# Mutating a minibinder against methylated-DNA--protein-cysteine methyltransferase

The target was methylated-DNA--protein-cysteine methyltransferase.

Target sequence: MAKHFRVTEYQERVYSLLRQIPEGKVSTYVAMSNALGSSPRAIGGALRRNPFAPEVPCHRVISADGYVGGFEGAWQKTPSGINTEKKLELLKGEGVLFDDKGRLVERSRLWADFAV

Starting binder: GELSEAELRRRLAELLERLARAVGLTVEEFDKEMYSREFYRRNERRFRRFARENGIEFRDLTSNGPIEKIGELEDAIEELAQ

Predicted complex (target, then binder):
Amino acid sequence: MAKHFRVTEYQERVYSLLRQIPEGKVSTYVAMSNALGSSPRAIGGALRRNPFAPEVPCHRVISADGYVGGFEGAWQKTPSGINTEKKLELLKGEGVLFDDKGRLVERSRLWADFAV
Amino acid sequence: GELSEAELRRRLAELLERLARAVGLTVEEFDKEMYSREFYRRNERRFRRFARENGIEFRDLTSNGPIEKIGELEDAIEELAQ
Repeated sequence: MAKHFRVTEYQERVYSLLRQIPEGKVSTYVAMSNALGSSPRAIGGALRRNPFAPEVPCHRVISADGYVGGFEGAWQKTPSGINTEKKLELLKGEGVLFDDKGRLVERSRLWADFAV
Repeated sequence: GELSEAELRRRLAELLERLARAVGLTVEEFDKEMYSREFYRRNERRFRRFARENGIEFRDLTSNGPIEKIGELEDAIEELAQ
């Protein structure tokens, strides 16, 4: 049962794409921004403010250069409640692993096959 | 005391323009780089200088104050939009 939250039309578009990312896969801010004709900054903002986390899987988005975090420290206080530690925990539970530098271990986990 | 949505949007636009200029980019270019770890490592000194000059706390790559300020303004705007 989803809570009633007001989100912008833009947020709705982003969250629609998030729902397409399969469990065990990750996508990137760049790939999502390209799918919407948007920017990585705008994608990141919508993910930070995701009131439906983790059911709408904002944790499945990483940087294009393969790192789990975009901004060190900036993820500790997000409206979604998904910080870097929780993101790693959720992804590990889905079989998506990162090394001690925060880099994606299996590049085959990258996914960007969005239907717009 | 609360700022209007319009004022918050003006402050966000100004911050983005000044920050992008500080790293030699347009806002459009900055928006594309904003989740690249190598971009932040390459420009750490410029971000640190910007923060110092603007009274924004910047400790290291784990606490990028200018980027956190962007997030704060965006969060405040979104809160008013609900």

All structures and binding outcomes here were predicted by a model, and none was measured experimentally.

1. The first round changed K to Y at position 32, in the binder's second helix, and G to W at position 71, in its fourth. K32 had only grazed target P40, and G71 had only grazed target R48. The modelled interaction got stronger, and this variant became the incumbent, the design on which further mutations were made. Y32 rested against target V30, and W71 against target R48 and F71. The rings probably filled unused space, though their separate contributions could not be told apart.

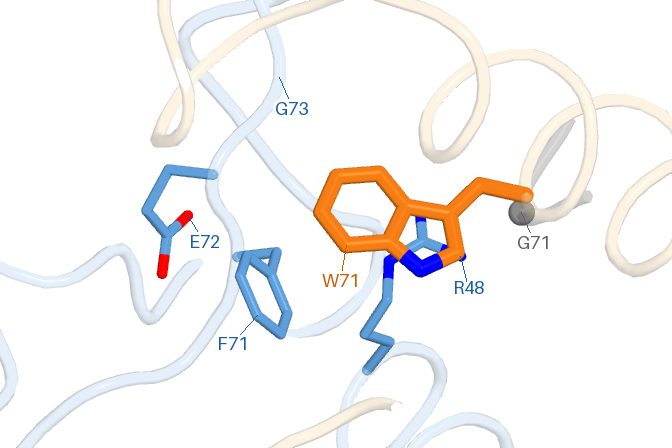
G to W at position 71, with the old residue in gray, the new side chain in orange and target R48, F71, E72 and G73 in blue. Here and below, any dashes link polar atoms that lie close in one sampled model; only those that persist from model to model count as bonds in the text.

2. V to S at position 23, in helix 1, came with D to L at position 75, in helix 4. V23 had no lasting contact with the target, whereas D75 formed a salt bridge with target R48. Predicted affinity decreased sharply, and the incumbent stayed. The variant could not be placed reliably on the target. Losing the charge pair may have been responsible, but serine could also have destabilized the binder's own helix.

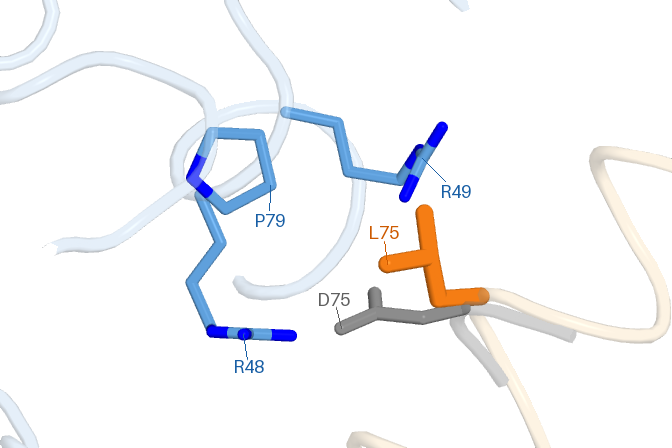
D to L at position 75, overlaid on the earlier pose beside target R48, R49 and P79.

3. The next mutation was W to D at position 71, replacing the ring that lay against target R48 and F71. The result was a poorer predicted binder, so W71 was kept. D71 formed a salt bridge with target R48 but did not reach F71. Elsewhere, binder Y32, Y35 and T62 gained contacts with target P40, W75 and E72, respectively. A broad ring covering both an arginine and a phenylalanine seemed to be worth more here than a complementary charge.

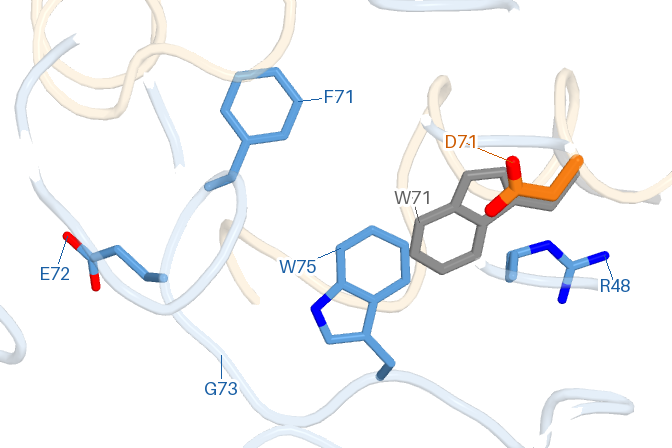
W to D at position 71, with target R48, F71, E72, G73 and W75.

4. E to A at position 78 shortened a helix 4 side chain that leaned on target R49. Predicted affinity increased, and A78 was carried forward. Alanine touched the same arginine, so the contacts did not explain the gain. The glutamate had made no salt bridge there, and alanine's strong preference for helices may have helped at little cost.

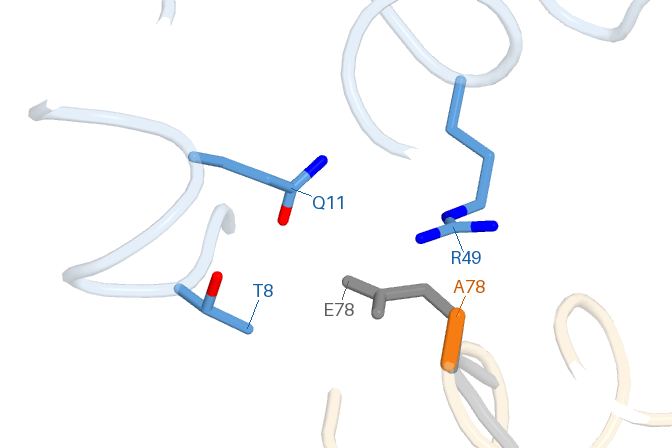
E to A at position 78, near target T8, Q11 and R49.

5. In helix 2, M to Y at position 34 replaced a residue lying against target R41. The modelled interaction became stronger, making this the new incumbent. Y34 kept that contact and also reached target F71. Binder Y35 now met F71 too, binder R37 touched target E72, and the binder's own R41 formed a salt bridge with E72. A rigid ring spanning target R41 and F71 plausibly helped settle the neighbouring side chains.

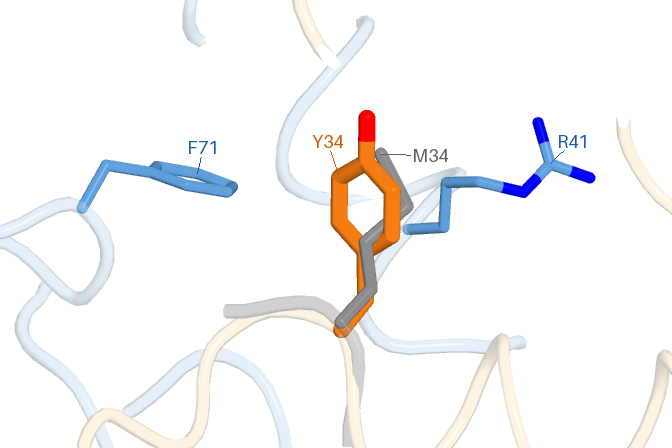
M to Y at position 34, with target R41 and F71.

6. S to A at position 36 removed a hydroxyl from the loop after helix 2, where serine only brushed target D65 and G70. The variant was a much poorer predicted binder and was dropped. No dependable binding arrangement emerged, and such light contacts did not account for the loss. Serine may have supported the turn into helix 3, since its hydroxyl often hydrogen-bonds to the backbone at the start of a helix.

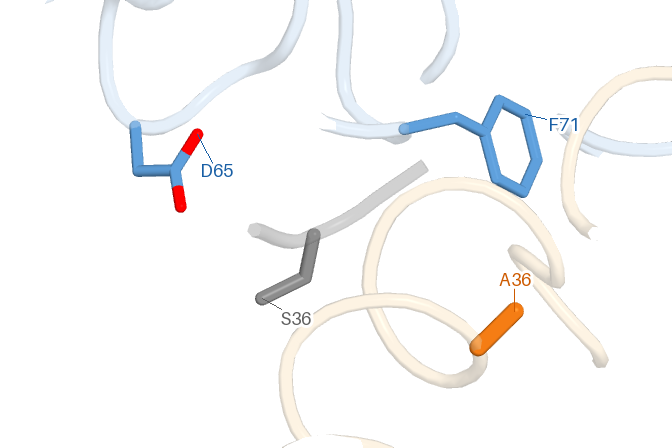
S to A at position 36, superimposed on the earlier pose with target D65 and F71.

7. S to E at position 63 altered a loop residue that had no consistent partner on the target. Predicted affinity decreased, and serine stayed. E63 touched target G70, but the adjacent binder T62 lost its contact with target E72. The longer, charged side chain may have disturbed the loop or been unwelcome near that acidic residue.

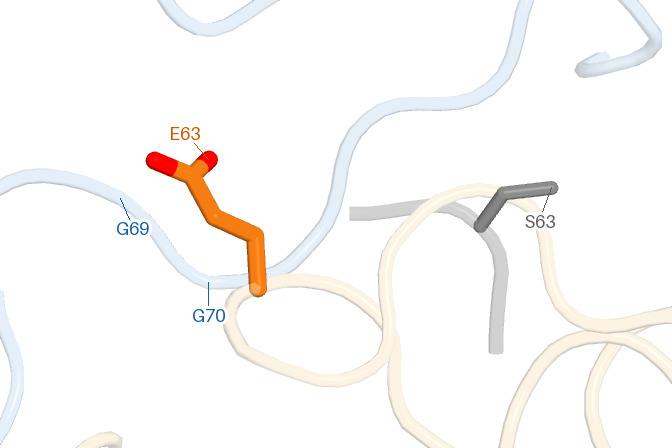
S to E at position 63 near target G69 and G70, with the old binder overlaid on the new pose.

8. This round combined Y to V at position 34 with Y to L at position 35. Y34 had spanned target R41 and F71, while Y35, in the adjoining loop, sat among target Y29, P40, G44 and F71. The modelled interaction got far weaker, and both tyrosines were retained. V34 held only target R41, and L35 only Y29 and P40. Binder E38 also lost its backbone hydrogen bond to target D65, and new contacts elsewhere did not compensate. The smaller side chains apparently lacked the reach to cover F71, though neither could be blamed alone.

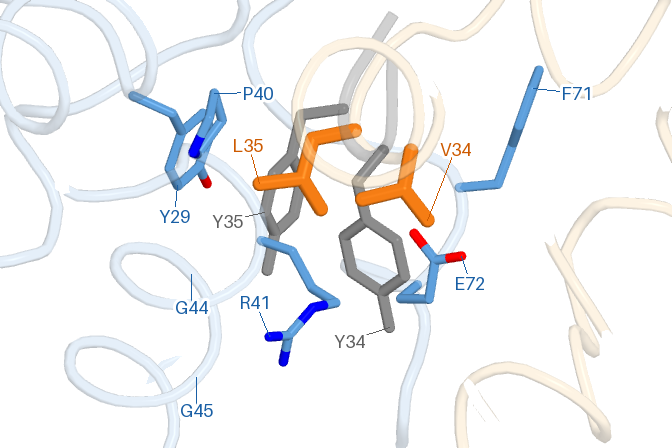
Y to V at position 34 and Y to L at position 35, among target Y29, P40, R41, G44 and F71.

9. D to L at position 31 replaced a helix 2 aspartate that lay against target R41 and formed a salt bridge with it. A large decrease in predicted affinity followed, leaving the incumbent in place. The model found no convincing way to dock the variant. Leucine resembles aspartate in shape but has no charge, which suggested that pairing with the arginine was what mattered.

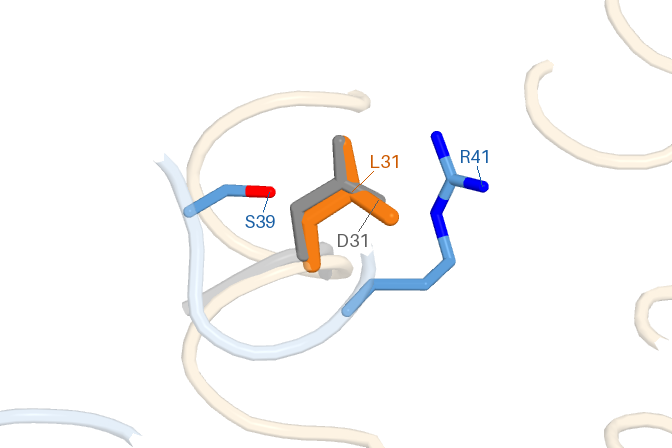
D to L at position 31, laid over the earlier pose with target S39 and R41.

10. Y to N at position 34 was paired with E to D at position 74. Y34 had contacted target R41 and F71, and E74, in helix 4, had formed a salt bridge with the same arginine. This was a far poorer predicted binder, and neither mutation was kept. Its position on the target was uncertain. Asparagine offered no aromatic surface, and aspartate kept the charge on a shorter arm, so either could have loosened the hold on target R41.

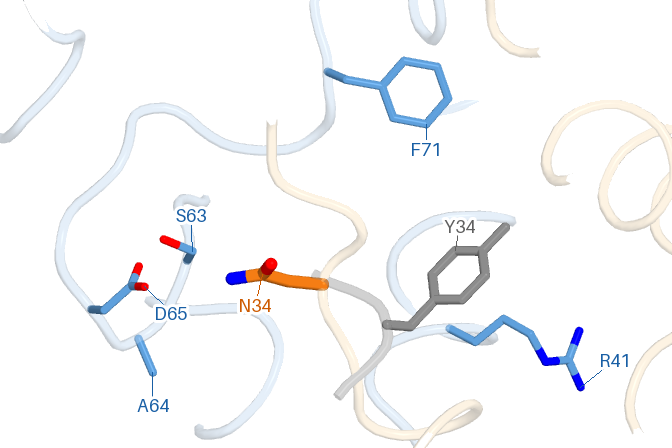
Y to N at position 34, with target R41, S63, A64, D65 and F71.

11. Next came Y to E at position 34 and W to G at position 71. Both rings had touched target F71, with Y34 also meeting target R41 and W71 meeting target R48 and W75. The modelled interaction became much weaker, and the incumbent stood. No trustworthy complex was predicted. Removing two partners of F71 at once was a likely cause, and any attraction between E34 and target R41 was evidently too little to offset the changes.

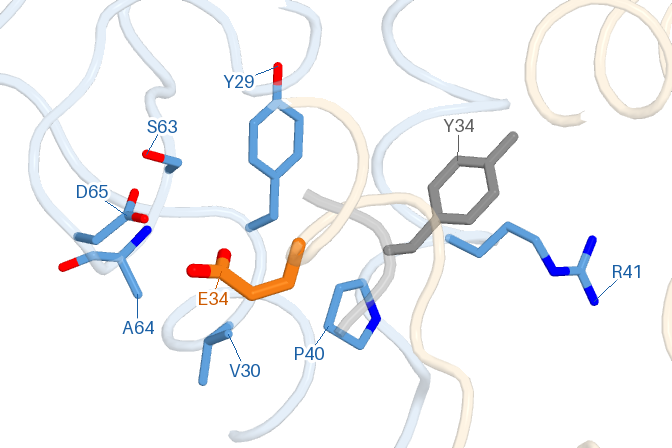
Y to E at position 34, overlaid on the earlier pose near target Y29, P40, R41 and D65.

12. Y to I at position 35 exchanged the ring nestled among target Y29, P40, G44 and F71 for a branched aliphatic side chain. Predicted affinity decreased steeply, so Y35 remained. The model could not settle on a placement. Hydrophobicity alone appeared insufficient here, perhaps because a flat ring can lie closely against proline and glycine while also reaching the target's aromatic residues.

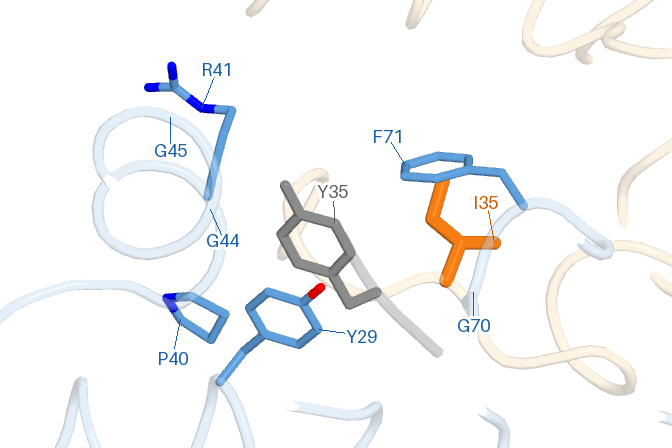
Y to I at position 35, superimposed on the earlier pose with target Y29, P40, G44 and F71.

13. In helix 3, Y to L at position 40 changed another residue resting on target F71. The variant proved a much poorer predicted binder and was set aside. L40 still touched F71 and added target G70, but binder Y34, Y35 and W71 all lost contact with F71. Y40 therefore seemed to hold together an aromatic cluster, a role that its own target contact understated.

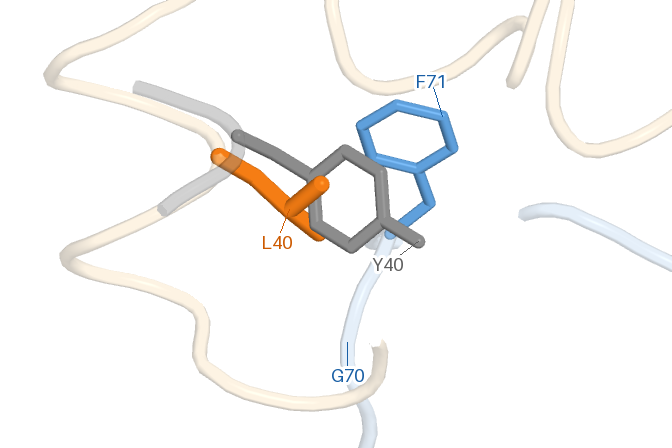
Y to L at position 40, beside target G70 and F71.

14. Y to N at position 34 was then made alone, removing the ring that bridged target R41 and F71. The modelled interaction got far weaker, and tyrosine was kept. There was no reliable complex to inspect, but a small polar residue probably could not supply the packing that methionine or tyrosine had. This mutation was enough to produce a loss like that of round 10, leaving the effect of E to D at position 74 unknown.

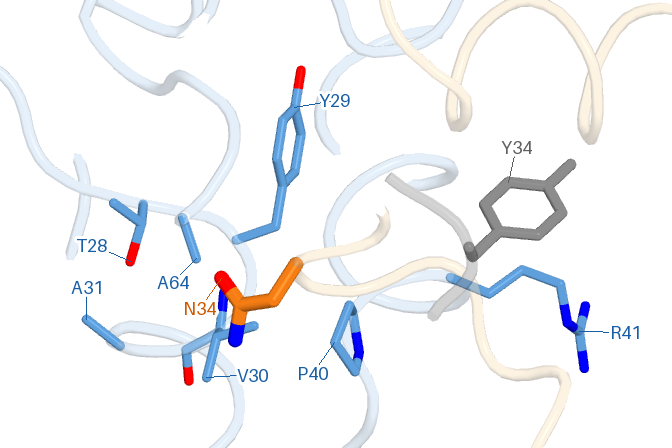
Y to N at position 34, laid over the earlier pose near target Y29, V30, P40 and R41.

15. Y to V at position 35 accompanied R to Q at position 37, in helix 3. Y35 had contacted target Y29, P40, G44 and F71. R37 had lain against target Y67 and E72, with one hydrogen bond from its backbone to target D65 and another to the backbone of target K101. Predicted affinity decreased greatly, and the pair was discarded. The binder shifted, leaving V35 touching only target Y29, while Q37 hydrogen-bonded to target T84 and the backbone of G69. Binder E38, T62 and I67 lost contacts as well. Given round 12, losing the ring might have sufficed, so the cost of replacing R37 remained unclear.

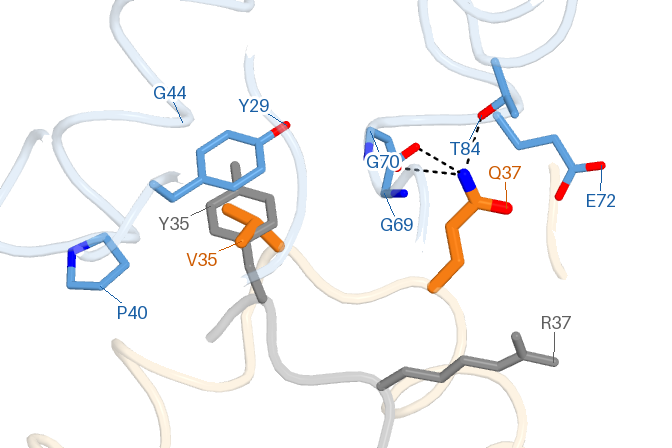
Y to V at position 35 and R to Q at position 37, with target Y29, P40, G44, G69, E72 and T84.

16. L to A at position 16 trimmed a helix 1 side chain that pressed against target R41. The outcome was a far poorer predicted binder, and leucine stayed. A16 scarcely reached the arginine, and the binder moved. Its Y34 and Y40 came away from target F71, and its own R41 lost the salt bridge to target E72. Leucine's bulk probably braced the target arginine, the binder's helices, or both.

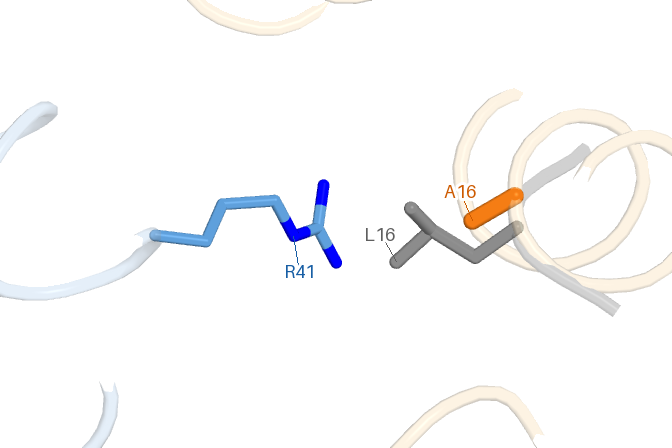
L to A at position 16, beside target R41.

17. I to M at position 67 replaced a helix 4 residue in contact with target F71. The modelled interaction got weaker, and the incumbent was retained. M67 made no persistent target contact, and the binder changed position. Binder Y34 and Y35 lost target F71, and binder R37 lost target E72. The compact isoleucine may have supported F71 more firmly than a flexible methionine could.

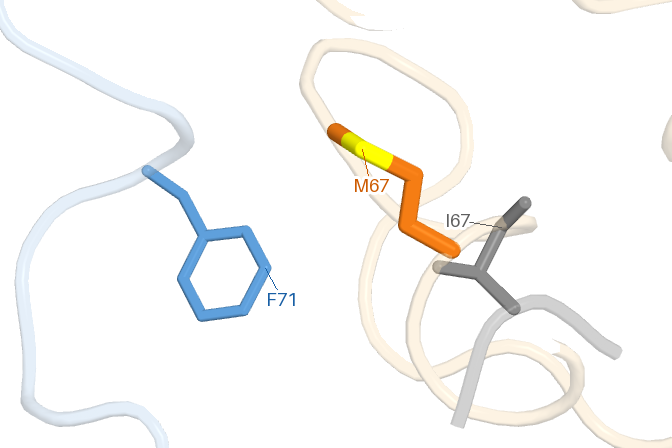
I to M at position 67, beside target F71.

The best design was the incumbent from round 5, a far better predicted binder than the start, with a confidently modelled interface. It carried K to Y at position 32, M to Y at position 34, G to W at position 71 and E to A at position 78.

Final binder: GELSEAELRRRLAELLERLARAVGLTVEEFDYEYYSREFYRRNERRFRRFARENGIEFRDLTSNGPIEKIWELEDAIAELAQ

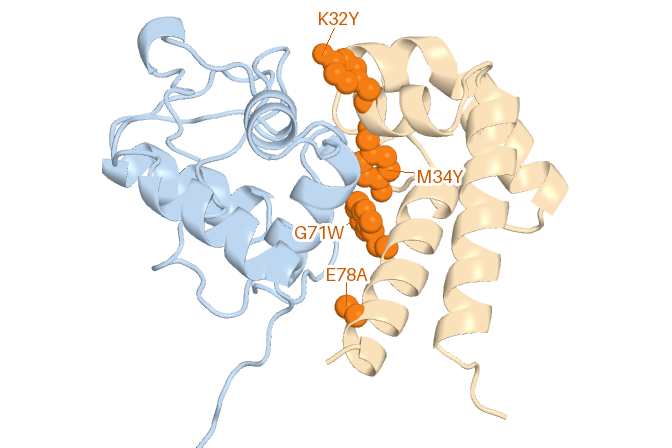
The whole final complex, with the target in pale blue, the binder in pale orange and side chains that differ from the start as orange spheres.

The predictions favored a binder organized around target F71 and R41. Around F71, they favored aromatic rings at binder positions 34, 35, 40 and 71, supported by isoleucine at 67, with Y35 also covering target Y29, P40 and G44. Around target R41, they favored bulk from binder L16 and Y34 and a negative charge from D31. Binder E74 and D75 paired with target R41 and R48, Y32 covered target V30, and R37 reached the target's loops, although none of these four was tested alone. Serine was preferred to alanine at binder position 36, and alanine to glutamate at 78.

The changes to avoid, on these predictions, were replacing the rings around target F71 with aliphatic or small polar residues, shortening binder L16, removing the charge of D31 or the hydroxyl of S36, and placing glutamate at 63 or methionine at 67. New salt bridges or hydrogen bonds did not restore predicted affinity when aromatic packing was lost.